The binder covered a largely hydrophobic surface of beta strands, with flanking loops and helices, on a methyltransferase domain-containing protein from an unclassified Frankia. It was a 66-residue minibinder with three strands and a helix. All structures and binding outcomes here were computed, with nothing measured at the bench.

Target sequence: MTRQLHRSAVAEGLAVTAVEADAATFTVADPVPLVYAVFNTFFLLADRDVQSRFLAQAAKALGDGGSLVLETFVPRPGRLPDGAHPGMFPADSAVVVKQRSTERVVLFAATNTPTARTFDYHEIVLADGAPVRMYPGRMLYLWPEEIDALAAAAGLRLAYRWGDWDATAYDPNAARKHVSVYRR

Starting binder: MEVRKYRLKTKGGNDILLFEFKDDNGRTLALWFFDKFVDEDDEEEIIEIAIERAEEILELLKRADE

A model of the two together, with the target as the first chain:
């Protein structure tokens, strides 16, 4: 029923308090200098209304001069991404090897539906002598300029767009991800 | 440093995690949104990495604004 999440960091000098809240109405007490969502987390909000409400809540939480920073892949056709950061497949299904060792193979099996902007996927774990484990997921992805439009509807303007965390310039013809900074 | 972890409920989708990082003066340094399905076995290490990332992002923004 109610799970206990208590992986306490108290022994390590961190105090972690768990609170349950609604993503659509959550607020914080004080304005903040930074809201960030990295590793494609914005796309894991796999509902357009939730994405829009996140942007509205981020805009509301930011103090004067505060920034929202997003890192997402660019949904570019024809190239599979590596690792845990999937890009855009062609308009159908694919399976790729994500990890292989002597004891196990991890596959990423996904279907891209471009008209819906969705990846529906499983991470499939094959380990010798063990039952198959399948971990489902869904991403609702957007092109960078589509994210800009949603952010603008929340009162956030694009301040910077980088190709990587070293602030290198974003190349719209070749970049596989972007780091984008939004401000009120 | 104090960390508050919020589990945010979404309709029909995955729950997401929000981490609020507070400095020793109780001021919030950053809000970090993270996927619940990422391995939580190393939560303390993930939180420490996220705090370092937030500090790095703030420094990067300061340099970009100059």
């Amino acid at each position: 029923m109610t799970r206990q999440l208590h992986r306490s960091a108290v022994a390590e000098g961190l105090a972690v308090t768990a609170v349950e809240a609604d993503a659509a109405t959550f607020t914080v007490a004080d304005p903040v200098p930074l809201v960030y969502a990295v590793f494609n987390t914005f796309f894991l909000l796999a509902d357009r209304d939730v994405q829009s409400r996140f942007l509205a809540q981020a805009a509301k939480a930011l103090g004067d001069g505060g920034s929202l920073v997003l890192e997402t892949f660019v949904p570019r056709p024809g190239r599979l991404p590596d690792g845990a950061h999937p890009g855009m497949f062609p308009a159908d299904s694919a399976v790729v090897v994500k990890q292989r060792s002597t004891e196990r193979v991890v596959l990423f099996a996904a279907t891209n539906t471009p008209t819906a902007r969705t990846f529906d996927y499983h991470e499939i774990v094959l380990a010798d002598g063990a039952p198959v484990r399948m971990y489902p997921g869904r991403m609702l992805y957007l092109w960078p300029e589509e994210i800009d439009a949603l952010a603008a509807a929340a009162g956030l303007r694009l301040a910077y767009r980088w190709g990587d965390w070293d602030a290198t310039a974003y190349d719209p013809n070749a970049a596989r991800k972007h780091v984008s900074v939004y401000r009120r | 440093m104090e960390v508050r972890k919020y589990r945010l409920k979404t309709k029909g989708g995955n729950d997401i995690l929000l981490f609020e990082f507070k400095d020793d003066n109780g001021r919030t340094l950053a809000l970090w949104f993270f996927d619940k399905f990422v391995d939580e076995d190393d939560e303390e290490e993930i939180i420490e990495i996220a705090i370092e990332r937030a500090e790095e992002i703030l420094e990067l923004l300061k340099r970009a604004d100059e």

Each step changed the parent sequence, meaning the best binder up to that point.

## Step 1: Positions 43 and 61

The helix took E to P at position 43 and L to F at position 61. E43 had grazed target L5, and L61 had rested on target V181. The predicted effect was a probable impairment.

F61 reached target L34, S67 and V69 as well, but the binder shifted and lost a backbone hydrogen bond to target T17. Either the bulkier ring or the helix proline could have been responsible.

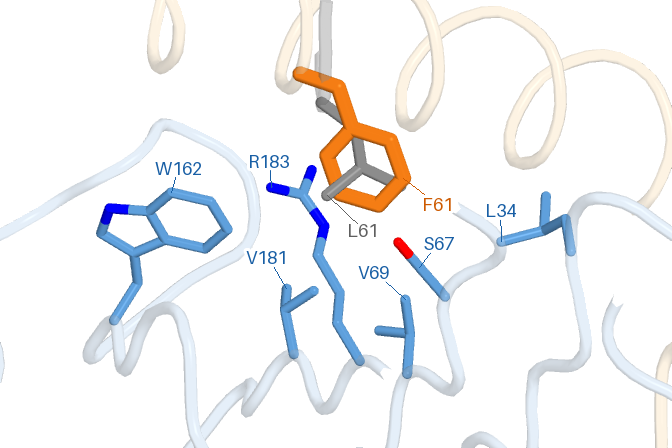
L to F at position 61 near target L34, S67, V69 and V181, with the old side chain gray, the new orange and target residues blue. Only one of the repeated predictions is pictured each time, with dashes for its possible hydrogen bonds; some don't hold up in repeat predictions, and the text doesn't count them.

## Step 2: Positions 22 and 32

The strands took K to I at position 22, which had no steady contact, and W to L at position 32, which lay against target Y36. Predicted binding was on par with the parent sequence, which stayed.

L32 still met target Y36 and I22 made no lasting contact, suggesting that leucine could replace the large ring in this pose.

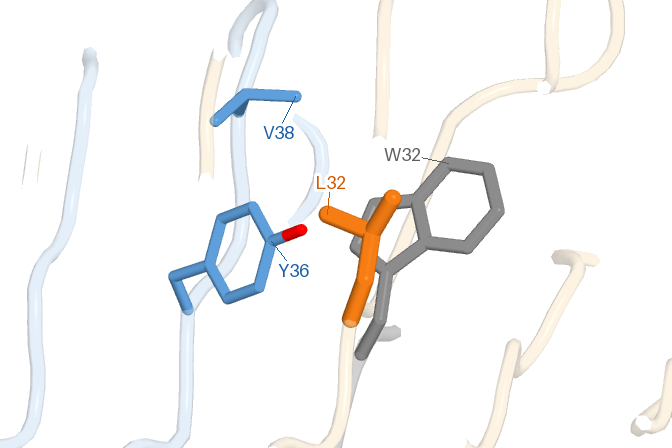
W to L at position 32 beside target Y36 and V38.

## Step 3: Positions 8, 9, 44 and 57

The first strand took L to E at position 8 and K to R at position 9; the helix took E to I at position 44 and I to E at position 57. On the target, L8 had touched A21, A23 and F26, K9 had salt-bridged E20, E44 had sat against the like-charged E12, and I57 had covered L34, Y36 and W165. With these changes, the modelled complex was far weaker.

No reliable pose emerged. Putting charges on hydrophobic patches at 8 and 57 was the likeliest cause.

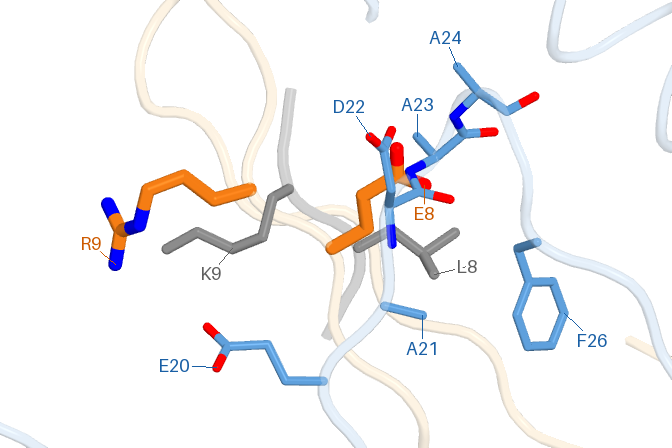
L to E at position 8 and K to R at position 9, overlaid on the earlier pose near target E20, A21, A23 and F26.

## Step 4: Positions 5, 38, 51 and 54

This step combined K to L at position 5, V to P at position 38, I to R at position 51 and A to T at position 54. K5 had paired with the backbone of target T17 and V19, and binder loop residue V38 had no steady partner. In the helix, I51 had brushed target L14 and Y36, and A54 had rested on that tyrosine. On this prediction, binding would be no different, so nothing was kept.

T54 hydrogen-bonded to target Y36, while binder L5 lost the bond to V19. Gains and losses may have cancelled.

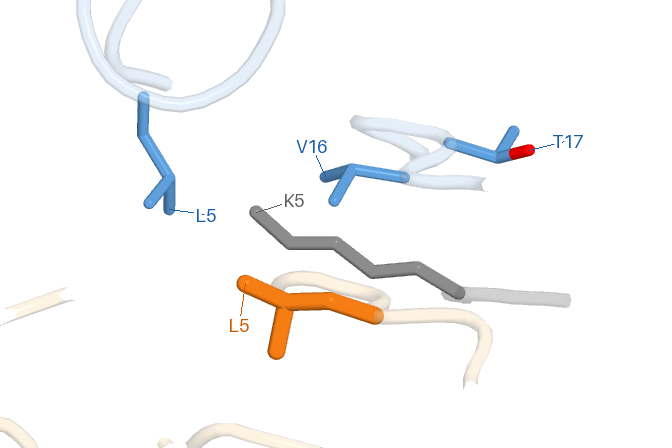
K to L at position 5 near target L5, V16 and T17.

## Step 5: Positions 20 and 43

The changes were E to Q at position 20 in the second strand and E to D at position 43 in the helix, which had only skimmed target V28 and L5, respectively. Put simply, the binder was predicted to stick about as before, and the parent sequence stayed.

Both new residues remained marginal, as might be expected of conservative changes at the rim.

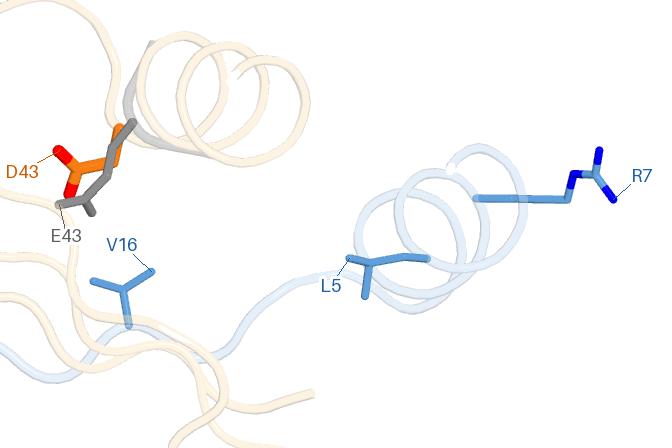
E to D at position 43 near target L5, R7 and V16.

## Step 6: Positions 40, 54 and 64

E to Q at position 40, a loop site without steady contacts, came with A to L at position 54 and A to D at position 64 in the helix. A54 had touched target Y36; A64 had touched target W162 and hydrogen-bonded through its backbone to Y160. The computed result was a probable large impairment.

L54 still met target Y36, but D64 lost W162, and both it and binder D65 lost hydrogen bonds to Y160. A carboxylate probably suited this aromatic patch poorly, though bulk at 54 may have contributed.

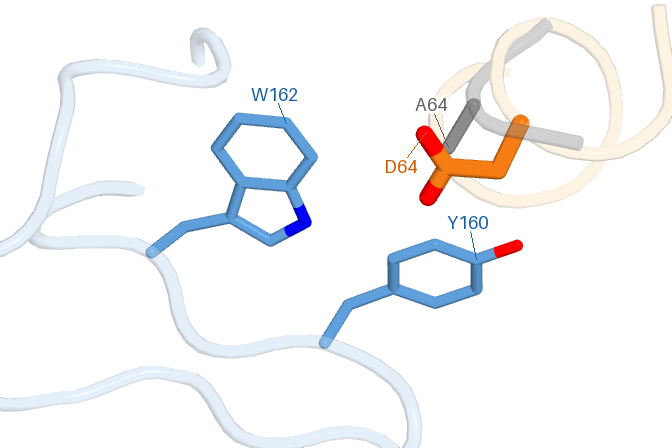
A to D at position 64 beside target Y160 and W162.

## Step 7: Positions 1, 31 and 54

Next came M to E at position 1, L to M at position 31 and A to V at position 54. M1 had touched target L14, third-strand L31 target V28 and V35, and A54 target Y36. Predicted binding was worse than that of the parent sequence.

E1 lost its contact, M31 traded target V35 for V32, and V54 stayed on Y36. The binder shifted and its first strand lost backbone pairing, a plausible cost that could not be assigned to one change.

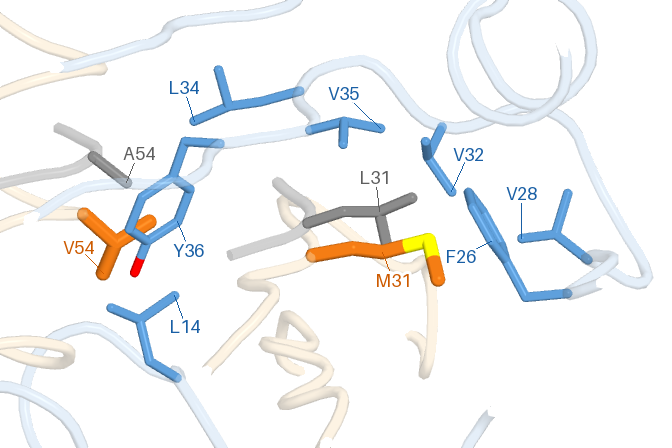
L to M at position 31 and A to V at position 54 near target V28, V32, V35 and Y36.

## Step 8: Positions 2, 11, 34 and 53

The changes were E to L at position 2, K to S at position 11, F to S at position 34 and R to H at position 53. Strand residues E2 and F34 had grazed target A15 and T41, respectively, loop residue K11 had no steady partner, and helical R53 had leaned on target W165. Once these were introduced, the predicted complex was tighter, and this became the parent sequence.

H53 kept target W165, the other three made only glancing contact, and binder D65 gained a backbone hydrogen bond to target Y160. These small differences did not clearly explain the gain.

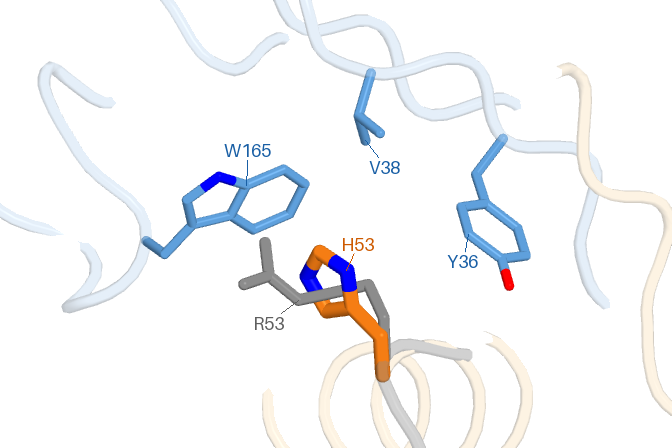
R to H at position 53 near target Y36, V38 and W165.

## Step 9: Positions 35 and 57

D to S at position 35 altered a third-strand contact with target L44, and I to M at position 57 a helix contact with target L34, Y36 and W165. On this prediction, the pair would make binding far weaker.

S35 had no steady contact, M57 exchanged target Y36 for V69, and the pose moved. The longer methionine may have fitted poorly, or releasing L44 may have unseated the strand.

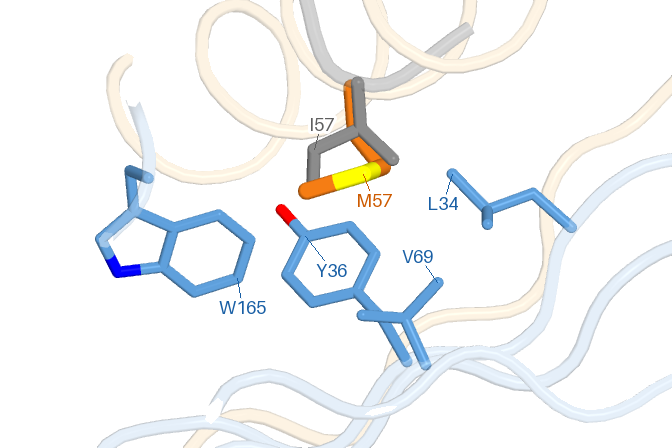
I to M at position 57 among target L34, Y36, V69 and W165.

## Step 10: Positions 5, 22 and 53

This step made K to H at position 5, K to V at position 22 and H to L at position 53. K5 had paired with target T17 and V19, K22 had brushed target D30, and H53 had met target W165. Put simply, the binder was expected to stick less tightly.

H5 kept its backbone bonds, V22 had no lasting partner, and L53 turned to target Y36. Losing W165, which both arginine and histidine had reached, may have been the cost.

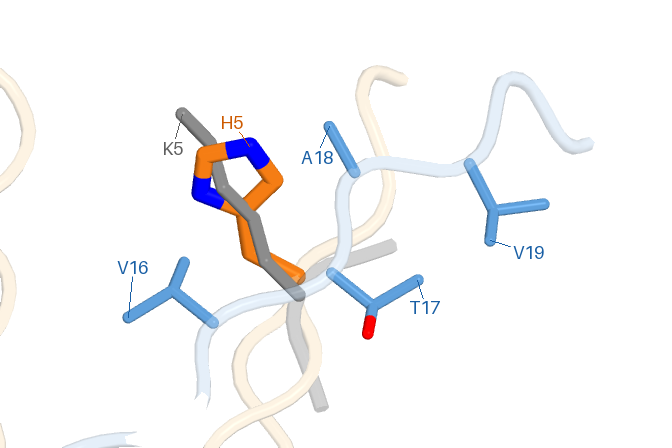
K to H at position 5 alongside target V16, T17, A18 and V19.

## Step 11: Positions 12 and 35

G to Q at position 12, a loop site with no stable contact, accompanied D to P at position 35, which had touched target L44. The prediction was a probable improvement, and both changes were carried forward.

P35 rested on target T41 and L44, Q12 skimmed target A46 and R138, and binder N14 hydrogen-bonded to the L44 backbone. Proline's rigid, nonpolar ring plausibly suited this patch better than aspartate or serine, although replacing glycine could also have steadied the loop.

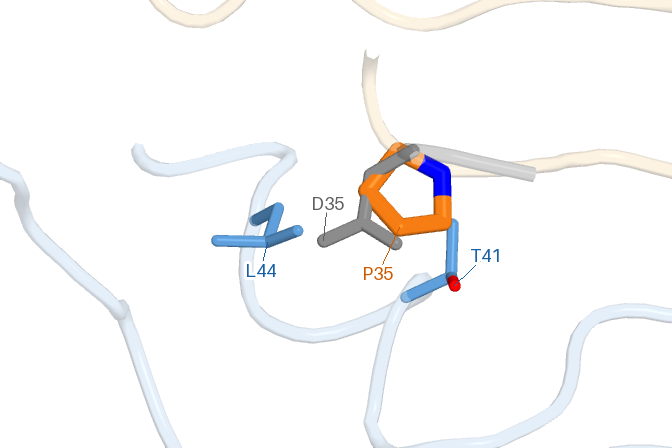
D to P at position 35 beside target T41 and L44.

## Step 12: Positions 27, 54 and 57

R to K at position 27 joined A to T at position 54 and I to V at position 57. Loop residue R27 had no steady contact; A54 and I57 had shared target Y36, with I57 also on L34 and W165. Modelled binding was better than that of the parent sequence, so all three were kept.

T54 hydrogen-bonded to target Y36, V57 held isoleucine's partners, and K27 stayed free. The pose shifted, bringing binder T10 onto target L44 and breaking the salt bridge to target E20. T54 had also appeared in the neutral step 4, so any benefit probably depended on context, perhaps the smaller V57 alongside.

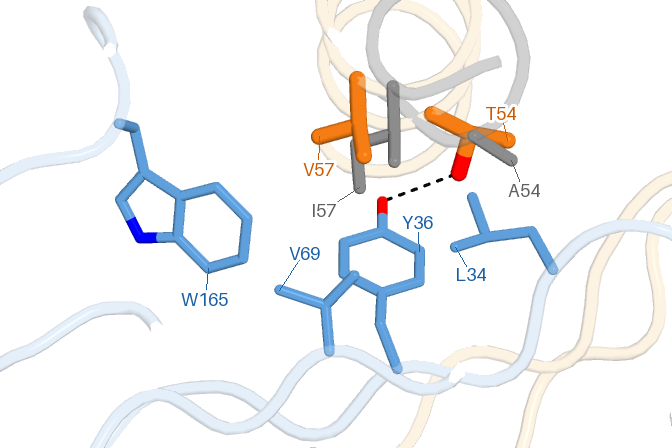
I to V at position 57 and A to T at position 54 near target L34, Y36 and W165.

## Step 13: Positions 32, 37 and 38

The third strand and following loop took W to H at position 32, F to H at position 37 and V to P at position 38. W32 had covered target Y36 and V38, and F37 target F39. Binder V38 had touched target E123, V125 and Y135, with a backbone hydrogen bond to R104. With these introduced, the computed complex was weaker.

Of those target partners, H32 kept only Y36, H37 lost F39, and P38 kept only Y135. Lost packing apparently outweighed a new salt bridge from binder D39 to target R104. Proline had been tolerated in step 4, when position 38 had no steady contacts to lose.

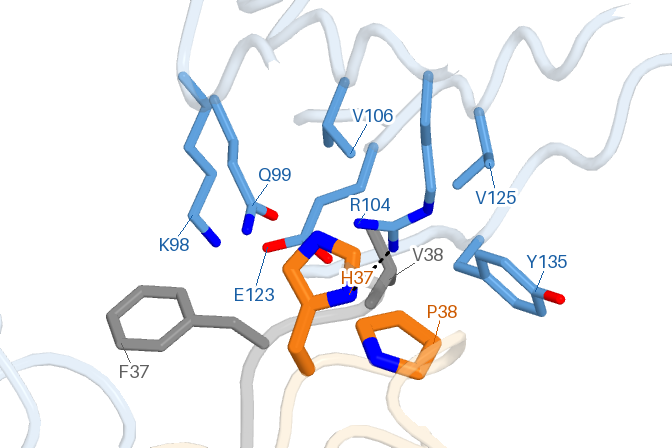
V to P at position 38 and F to H at position 37 near target R104, E123, V125 and Y135.

## Step 14: Positions 16, 32 and 47

The changes were I to Y at position 16, W to V at position 32 and I to F at position 47. Second-strand I16 had met target T41 and L44, W32 had covered target Y36 and V38, and helical I47 had grazed target A11. On this prediction, binding would be much weaker.

Y16 left target L44 and hydrogen-bonded to the A23 backbone, binder V32 lost target V38, and F47 reached target L14. Binder T10 also let go of L44, so disruption of that patch was a likely contributor.

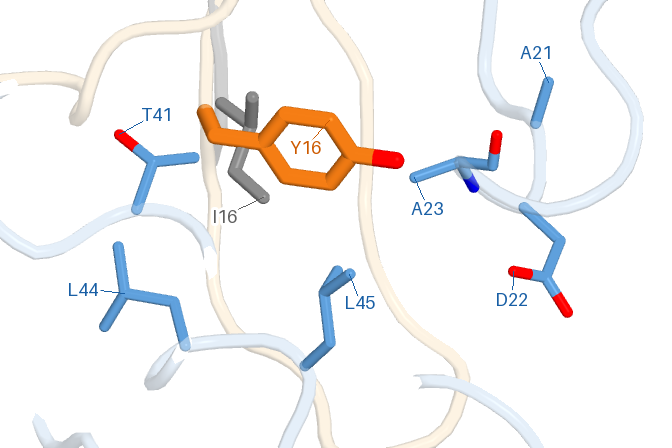
I to Y at position 16 near target A23, T41 and L44.

## Step 15: Positions 3, 10, 18 and 30

The strands took V to L at position 3, T to L at position 10, L to W at position 18 and A to I at position 30. On the target, V3 had touched A11 and L14, T10 had met L44, L18 had brushed F26, and A30 had rested on L34. Put simply, the binder was predicted to stick far less tightly.

W18 and I30 both reached target F26, but the pose moved, leaving binder L3 and L10 scarcely in contact. The added bulk probably displaced the sheet.

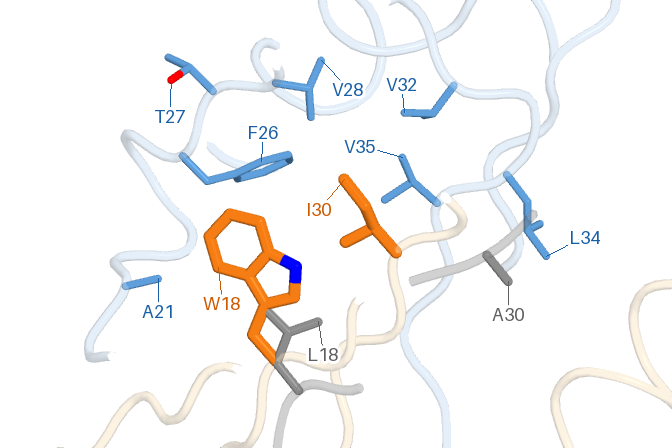
A to I at position 30 and L to W at position 18 near target A21, F26 and V35, with the old binder overlaid on the new pose.

## Step 16: Positions 28, 29, 30 and 55

This step combined T to L at position 28, L to V at position 29, A to W at position 30 and E to Q at position 55. Around the start of the third strand, T28 had touched target V32, L29 had skimmed target P33 and L34, and A30 had met L34. Helical E55 had grazed target R3. The modelled result was a probable large impairment.

W30 lay against target V28, V32, V35 and A61 and made the backbone bonds to L34 and Y36 previously made by binder L31, as I30 had in step 15. This suggested that a large residue here pulled the strand out of register.

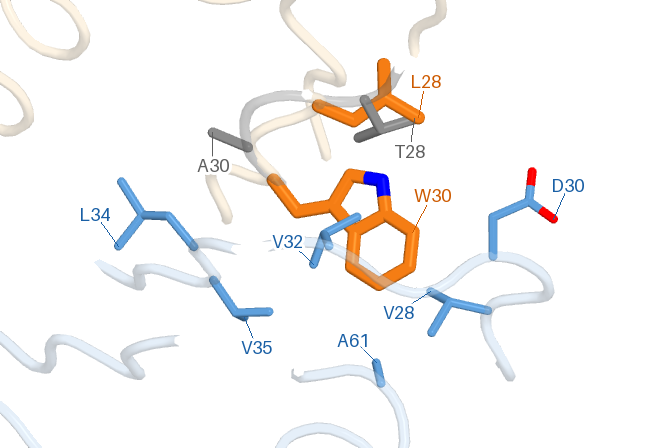
A to W at position 30 and T to L at position 28 near target V28, V32, V35 and A61.

## What the predictions favored

The best design came from step 12 and also carried the changes from steps 8 and 11. Its predicted binding was far better than the starting binder's, with a confidently modelled interface.

Final binder: MLVRKYRLKTSQGNDILLFEFKDDNGKTLALWFSPKFVDEDDEEEIIEIAIEHTEEVLELLKRADE

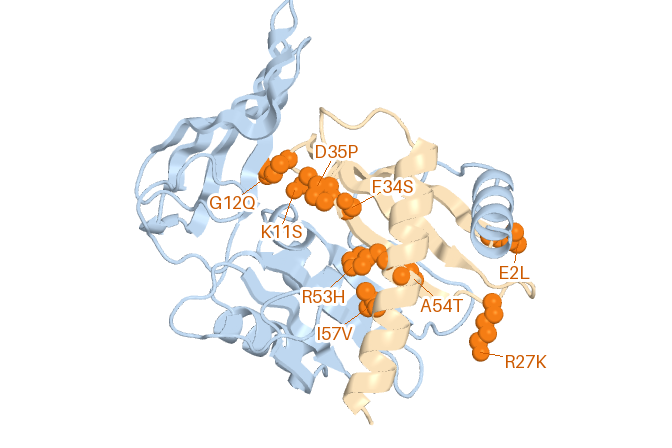
The final complex, with the target pale blue, the binder pale orange and side chains that differ from the start as orange spheres.

The predictions favored a binder anchored by strand pairing, with hydrophobic L31 and F33 bonded to the backbone of target L34, Y36 and V38, and the first strand bonded to target T17 and A21. Nonpolar I16 and P35 covered target T41 and L44, while binder W32, F37 and V38 extended the hydrophobic contact.

Along the helix, they favored H53 against target W165, a small hydrogen-bonding T54 and compact V57 against target Y36, leucine at 61, and a small A64 and acidic D65 by target Y160 and R183.

Because changes came in groups, these preferences remained inferences. The predictions argued against charge at 8, 57 or 64, bulk at 16 or 30, and stripping hydrophobic side chains from 37 and 38 once that loop had engaged the target.